# Fitting a minibinder to a bacterial adenosyltransferase

The site on this bacterial cob(I)yrinic acid a,c-diamide adenosyltransferase posed a mixed chemical problem: aromatic side chains lay among charged groups and polar loops. A helical minibinder had to cover the rings without stranding the polar groups away from water or a partner.

Target sequence: MESLGLLHLYYGDGKGKTTAAMGLALRALGSGKRVVIVQFLKGGQSGEIPLLERLGATVYRGKAGQKFVFQMNEAEKAATRALQNKNLAAALAQPCDLLVLDEAGSAWELDMVDKALLQQAVLHRPAGQECVLTAHAAPGWMLDAADYLTEMCCRRHPYQKGIAARKGVEY

Starting binder sequence: GLSEEEEIEKLLKEIEEEMEKEQKKRGENSSETYREIIKWLRVQRPSPKQLRFILKGVKGKNQKEVIEAIALYDKHYSN

The predicted pose of the binder on its target:
């Protein structure tokens, strides 16, 4: 019994990329599907993660602190990269119907993940496994491989009116 | 006019110059941080719109405030 497992890429400069991926995860969980989520280079509080875990998602988060990669020394970069790879390997060792790789584009572009492992995980995923990638900019192979290619374009943003990031909306 | 790639490079240079101007004005010892910020931005392949937003956010700011502006940009445009 084989099902079609398609690749989604949500990318661009607009709000909605991670939100859309988590919405698909919620839908999959509601249908009794096994969901694994890897969030590359993310570790801060976000309101949806504990609820997704309570609903049965396995979530790996790829950052212990608040530093951007550009703030890290070489030891910190190496430790952060090791965490991304450990999380990806752990996610790939589990059976799942939907694999979410949040910020996969950034992890690729910043060389904070084993590129061969990530590309293999996406392009040679198990038959029937749905996969969702999110990115700001995406490398060409992600753009070429996606079955659902969705660009989130920012046309207007409330920051221009002085409205800051808000709990329950941005995190 | 300028191609999108040329506009991106122009804006990245303007951002770097603005950050360096404040560093010199304040007598701060220039750190590798500003170069790493530009490398980080370039790798992210930002649009000119995003870069104009960042340029506004870094004007007149010290290094700590610049990093806070970059964090704000990331919060607003990453989710």
């Amino acid at each position: 019994m084989e099902s079609l497992g398609l690749l989604h890429l949500y990318y661009g400069d607009g709000k909605g990329k991670t939100t859309a991926a988590m919405g698909l995860a919620l839908r999959a969980l509601g249908s009794g599907k096994r969901v694994v989520i890897v969030q590359f280079l993310k570790g801060g509080q976000s309101g949806e993660i504990p609820l997704l875990e309570r609903l049965g998602a396995t979530v790996y988060r790829g950052k212990a602190g608040q530093k951007f990669v550009f703030q890290m020394n070489e030891a910190e970069k190496a430790a952060t990269r090791a965490l991304q790879n450990k999380n990806l390997a752990a996610a790939l060792a589990q059976p799942c119907d939907l694999l979410v790789l949040d910020e996969a584009g950034s992890a690729w572009e910043l060389d904070m993940v084993d590129k061969a492992l990530l590309q293999q995980a996406v392009l040679h995923r198990p038959a029937g496994q749905e996969c969702v990638l999110t990115a700001h900019a995406a490398p060409g192979w992600m753009l070429d491989a996606a079955d659902y290619l969705t660009e989130m374009c920012c046309r207007r943003h409330p920051y221009q009116k002085g409205i800051a990031a808000r709990k329950g909306v941005e995190y | 006019g300028l191609s999108e790639e040329e506009e991106i490079e122009k804006l990245l240079k303007e951002i770097e110059e603005e950050m360096e101007k404040e560093q010199k004005k304040r007598g701060e010892n220039s750190s590798e941080t500003y170069r790493e910020i530009i490398k980080w931005l370039r790798v992210q392949r930002p649009s000119p719109k995003q870069l104009r937003f960042i340029l506004k956010g870094v004007k007149g700011k010290n290094q700590k405030e610049v990093i806070e502006a970059i964090a704000l940009y990331d919060k607003h445009y990453s989710n």

All structures and binding outcomes here were computed predictions, with no affinity measurements behind them. Each step made replacements in the template, meaning the best design up to that point.

## Step 1: p.Trp40Phe and p.His76Tyr

Binder Trp40, in helix 2, rested against target Phe68, Phe70 and Leu110. Binder His76, in helix 4, touched target His157, Tyr159 and Ala164. The variant's predicted grip was looser than before, and the template stayed.

No reliable bound arrangement emerged, so the new contacts were unknown. A smaller ring at 40 or a longer side chain at 76 may have spoiled the fit.

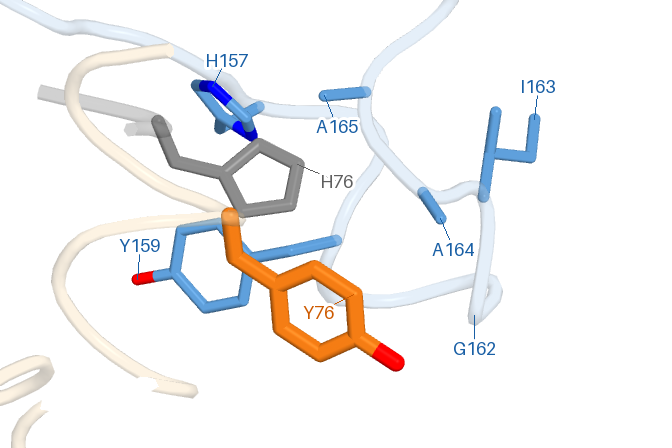
The p.His76Tyr replacement, with the old side chain gray, the new one orange, and target residues including His157, Tyr159 and Ala164 blue. Each close-up shows one of several predicted models, with close polar atoms joined by dashes; the text follows the consensus of the predictions, so the two can differ.

## Step 2: p.Ile37Met and p.Lys49Gly

Binder Ile37, in helix 2, contacted target Phe70, while Lys49, in helix 3, only grazed target Arg155 and Gln160. Versus the template, this pair was predicted to bind better, and both replacements were carried forward.

Met37 kept its contact, and Gly49 brushed only target Gln160. Binder Gln50 and Asn79 gained hydrogen bonds to the backbone of target Asp13 and Thr18, respectively. Either flexible methionine or the removal of a positive charge near arginine could have helped.

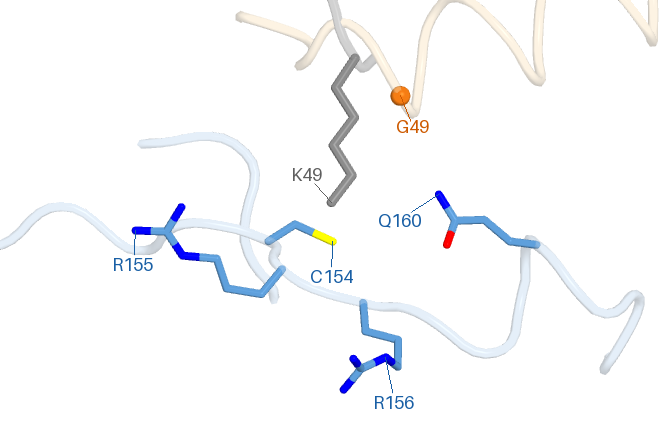
The p.Lys49Gly replacement near target Arg155 and Gln160.

## Step 3: p.Val43Trp and p.Asn79Leu

Binder Val43, in helix 2, nestled against target Ser106, Glu109 and Leu110. The terminal Asn79 hydrogen-bonded to target Lys42 and to the backbone of target Gly16, Lys17, Thr18 and Glu170. The computed strength of binding shrank, so neither replacement was kept.

Trp43 hydrogen-bonded to target Glu109 but left target Leu110, and Leu79 retained the bond to target Thr18 alone. Excess bulk at 43 or the missing amide at 79 was a plausible cause.

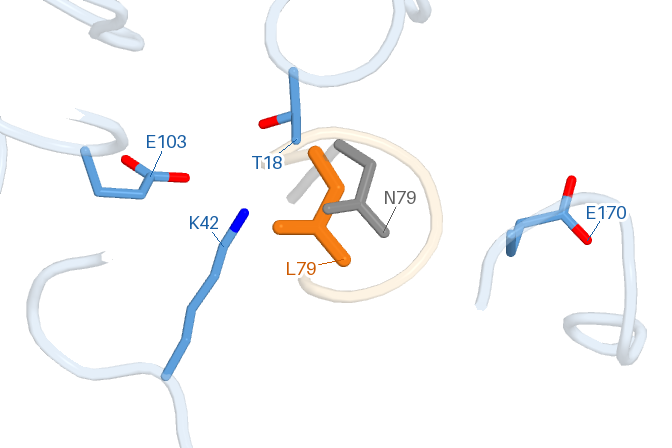
The p.Asn79Leu replacement with target Thr18, Lys42, Glu103 and Glu170.

## Step 4: p.Ile70Leu and p.Ala71Trp

In binder helix 4, Ile70 lay against target Phe68 and Phe70, and Ala71 against target Phe68. The model said the pair weakened the interface, and the template stood.

Leu70 kept the same partners, while Trp71 additionally reached target Gln66 and Lys67. These contacts did not explain the decline, though a large indole may have sat awkwardly in alanine's place.

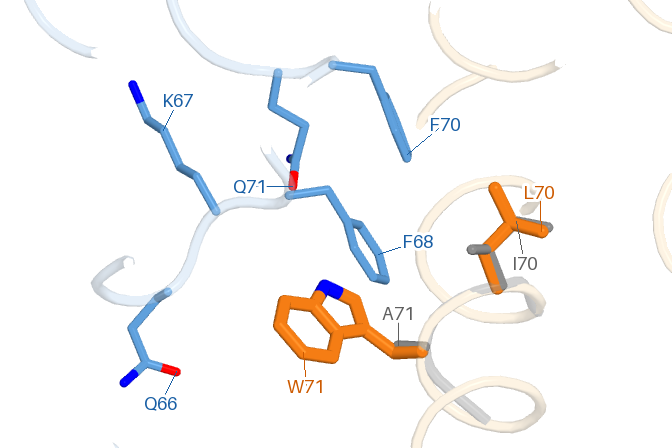
The p.Ile70Leu and p.Ala71Trp replacements beside target Gln66, Lys67, Phe68 and Phe70.

## Step 5: p.Ile67Ser

Binder Ile67, in helix 4, leaned on target Gln71. The variant's predicted grip was far looser, and isoleucine was retained.

The complex could not be modelled with confidence. Small, polar serine probably removed hydrophobic packing that seated helix 4, whether against the target or within the binder.

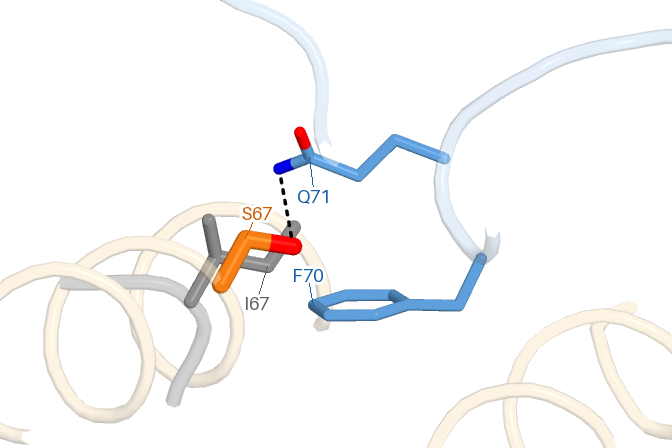
The p.Ile67Ser replacement with target Phe70 and Gln71.

## Step 6: p.Tyr73Trp

Binder Tyr73, in helix 4, made only glancing contact with target Tyr159. Versus the template, the variant was predicted to bind about equally well and was not adopted.

Trp73 found no consistent target partner. Elsewhere, binder Thr33 met target Phe70, while hydrogen bonds to target His136 and Ala137 disappeared. Gains and losses may have roughly cancelled.

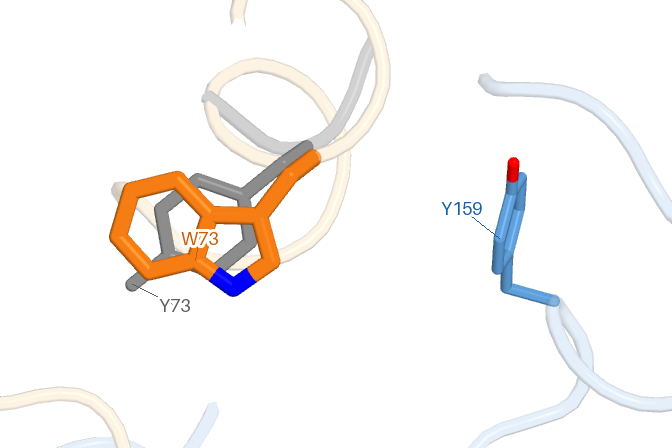
The p.Tyr73Trp replacement with target Tyr159.

## Step 7: p.Val43Phe and p.Asp74Leu

Binder Val43 touched target Ser106, Glu109 and Leu110 and shared a backbone hydrogen bond with target Ala137. Binder Asp74, in helix 4, bordered target Phe68. The expected strength of binding shrank sharply, and the pair was set aside.

The model gave no trustworthy placement for the binder. A rigid ring might have crowded position 43, or position 74 might have needed its polar character.

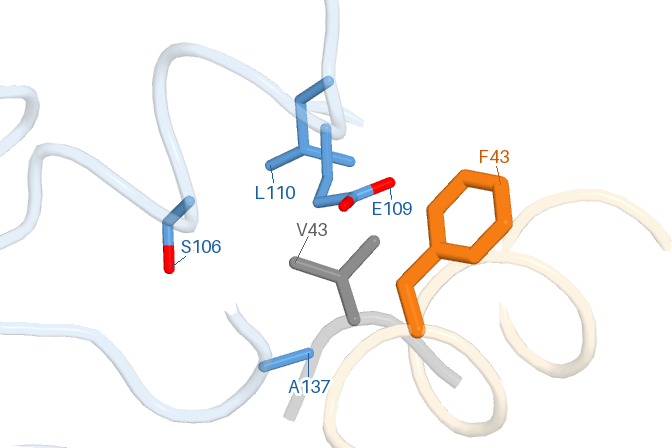
The p.Val43Phe replacement with target Ser106, Glu109, Leu110 and Ala137.

## Step 8: p.Phe53Thr and p.His76Trp

Binder Phe53, in helix 3, covered target Tyr159 and Gln160. Binder His76 packed nearby and hydrogen-bonded to the backbone of target Ile163 and Ala165. According to the model, these replacements weakened the interface, so the template remained.

Thr53 reached only target Tyr159. Trp76 packed broadly but lacked histidine's side-chain hydrogen bonds. Either loss could have mattered, since covering backbone polar groups without pairing them is generally costly.

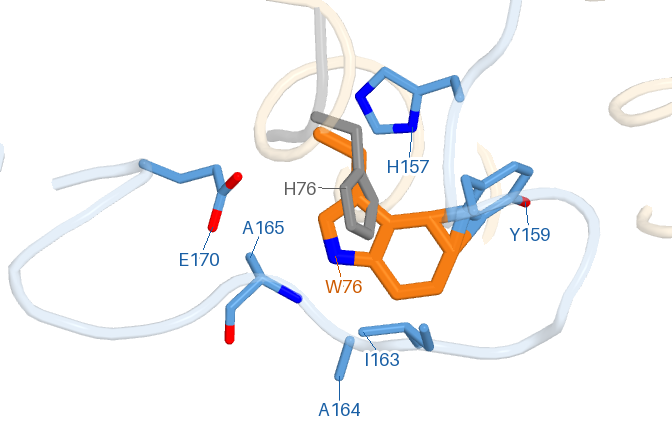
The p.His76Trp replacement among target His157, Tyr159, Ile163 and Ala165.

## Step 9: p.Tyr77Phe

Binder Tyr77, in helix 4, sat against target His157 and Tyr159, with a backbone hydrogen bond to target His136. Compared with the template, the variant was predicted to bind better and took its place.

Phe77 preserved those contacts. Binder Phe53 also reached target Gly162, although binder Asn79 lost its backbone bonds to target Gly16 through Thr18. Only a hydroxyl had been removed, suggesting that it had been shielded from water without a good partner.

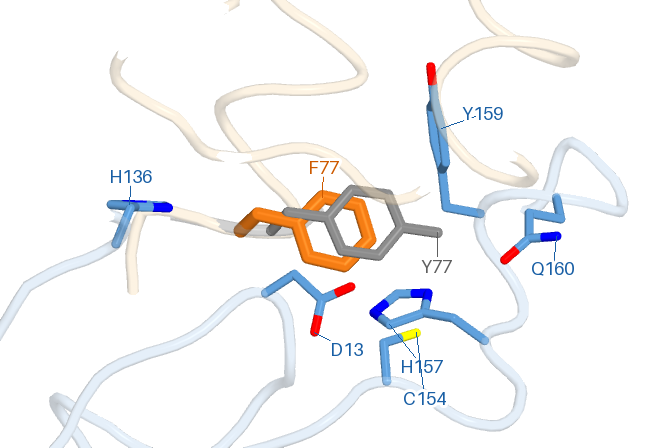
The p.Tyr77Phe replacement beside target His136, His157 and Tyr159.

## Step 10: p.Glu36Leu and p.Phe53Ile

Binder Glu36, in helix 2, touched target Phe70, and binder Phe53 spanned target Tyr159, Gln160 and Gly162. The modelled grip was much looser, and neither replacement went forward.

Leu36 kept its partner, Ile53 no longer reached target Gly162, and binder Arg45 lost its salt bridge to target Glu151. Branched isoleucine may have substituted poorly for a flat ring, though removing the charge at 36 could also have contributed.

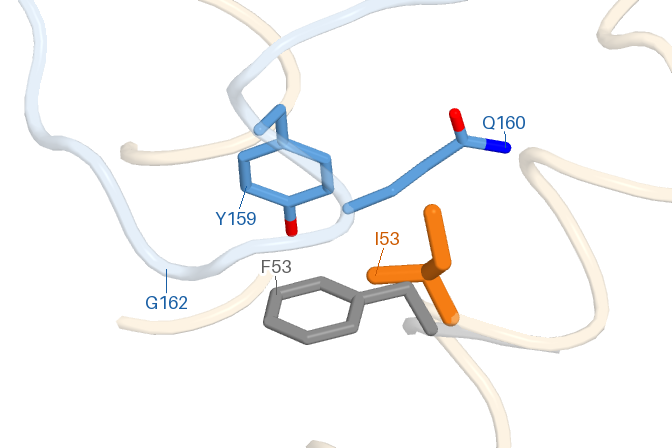
The p.Phe53Ile replacement with target Tyr159, Gln160 and Gly162.

## Step 11: p.Val43Leu and p.Lys75His

Binder Val43 now contacted target Glu109 and Leu110, while Lys75, in helix 4, met target Ala165. The predicted strength of binding persisted at about the same level, leaving the template unchanged.

Leu43 touched only target Glu109, and His75 stayed on target Ala165. New packing elsewhere, including binder Leu72 against target Ala164, may have offset the losses.

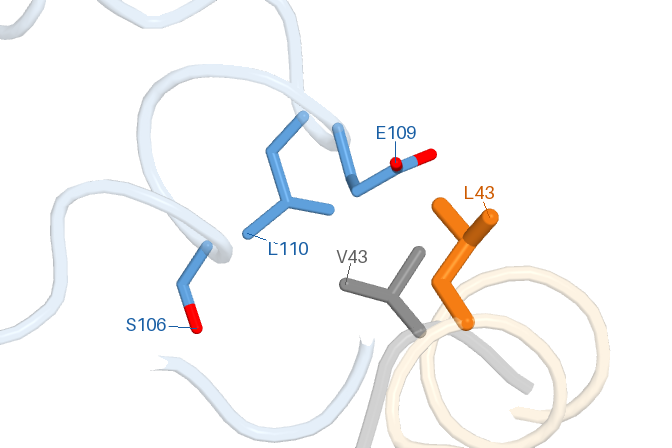
The p.Val43Leu replacement near target Ser106, Glu109 and Leu110.

## Step 12: p.Tyr73Met

In this template, binder Tyr73 rested against target Tyr159. The model said methionine greatly weakened the interface, and tyrosine stayed.

Met73 had no lasting target contact, and hydrogen bonds from binder Gln50 to target Asp13 and from binder Ser78 to target Lys42 vanished. An aromatic ring here may have braced the surrounding interface in a way that a flexible chain could not.

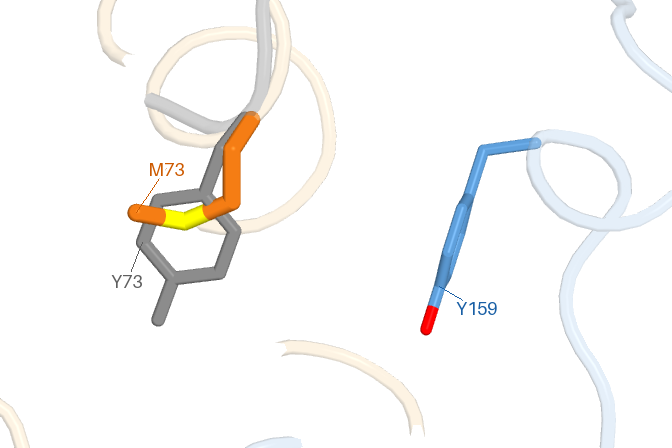
The p.Tyr73Met replacement with target Tyr159.

## Step 13: p.Gln44Ser and p.Phe53Trp

Binder Gln44, in helix 2, made a backbone hydrogen bond to target His136, and binder Phe53 lay across target Tyr159, Gln160 and Gly162. The variant's computed grip was far looser, so it was dropped.

Ser44 merely skimmed target His136 and Ala137. Trp53 traded target Gly162 for target Cys154 and His157, while binder His76 lost hold of target Ala165. The larger ring may have disturbed its neighbours, but the shortened side chain at 44 was also a candidate.

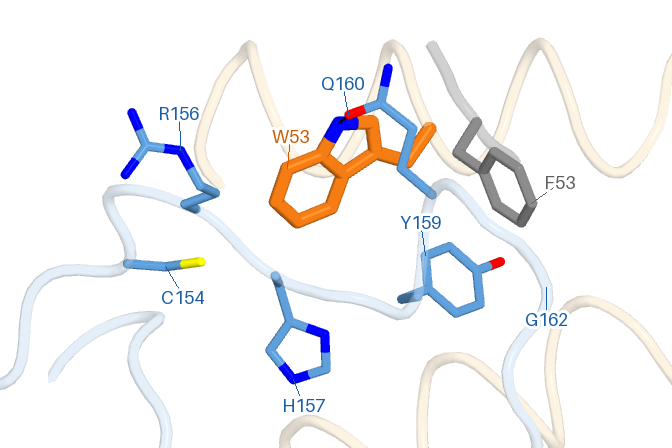
The p.Phe53Trp replacement among target Cys154, His157, Tyr159 and Gln160.

## Step 14: p.Phe53His and p.Ile70Phe

Binder Phe53 still covered target Tyr159, Gln160 and Gly162, and binder Ile70 touched target Phe68 and Phe70. The pair was predicted to bind about as well as the template, which was retained.

His53 packed against target Tyr159 and Gln160 and hydrogen-bonded to their backbone. The binder's new Phe70 contacted only the target's Phe70. Histidine, flat and close to phenylalanine in size, was plausibly a fair substitute, although the replacements could have masked each other's effects.

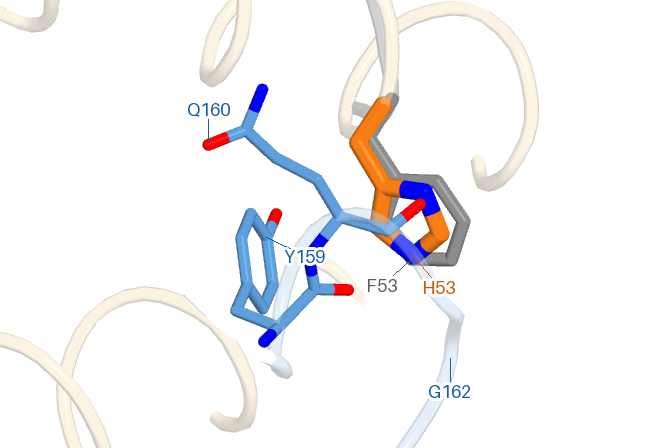
The p.Phe53His replacement beside target Tyr159, Gln160 and Gly162.

## Step 15: p.Tyr73Trp and p.Lys75Met

Binder Tyr73 lay against target Tyr159, and binder Lys75 against target Ala165. The predicted strength of binding grew greatly, and this variant became the template.

Both positions kept their partners, with Trp73 adding target His136 and Met75 adding target Tyr171. Broader nonpolar packing probably outweighed a new, close approach between the negative charges of binder Glu4 and target Asp13. Trp73 alone had made little difference in step 6, but that template lacked Phe77, so methionine could not be given sole credit.

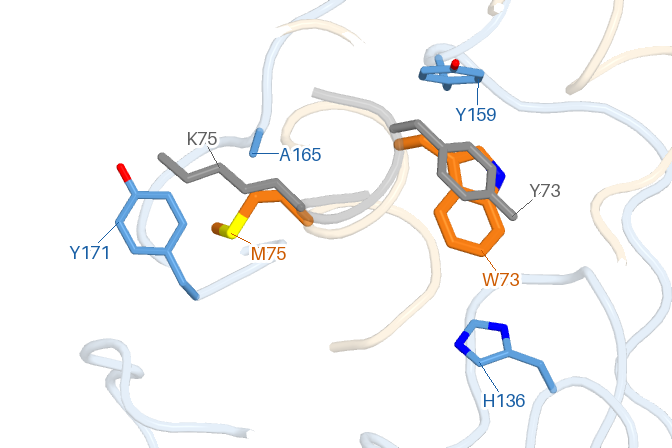
The p.Tyr73Trp and p.Lys75Met replacements with target His136, Tyr159, Ala165 and Tyr171.

## What the predictions favored

The best design came from step 15 and carried p.Ile37Met, p.Lys49Gly, p.Tyr73Trp, p.Lys75Met and p.Tyr77Phe. It was predicted to bind far better than the start, with a confidently modelled interface.

Final binder sequence: GLSEEEEIEKLLKEIEEEMEKEQKKRGENSSETYREMIKWLRVQRPSPGQLRFILKGVKGKNQKEVIEAIALWDMHFSN

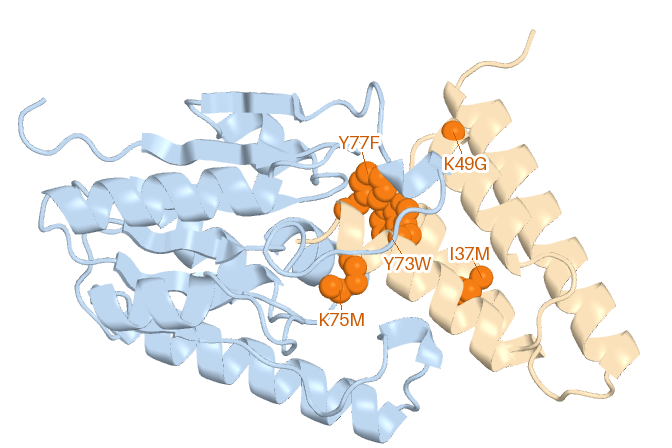
The whole final complex, with the target pale blue, the binder pale orange and side chains differing from the start as orange spheres.

The predictions favored covering two aromatic patches. Around target Phe68 and Phe70, the binder supplied hydrophobic Met37, Trp40, Ile67 and Ile70, with small Ala71 alongside and compact Val43 against target Leu110. Around target His157 and Tyr159, it supplied rings at 53, 73, 76 and 77. Binder His76 also hydrogen-bonded to the target backbone, and Met75 extended the packing to target Tyr171.

Single replacements gave the clearest guidance: the predictions preferred isoleucine to serine at binder position 67, an aromatic ring to methionine at 73, and phenylalanine to tyrosine at 77. Paired replacements suggested, less firmly, keeping a medium-sized ring at 53, histidine at 76 and polar side chains at 74 and 79, while avoiding bulky aromatics at 43 and 71.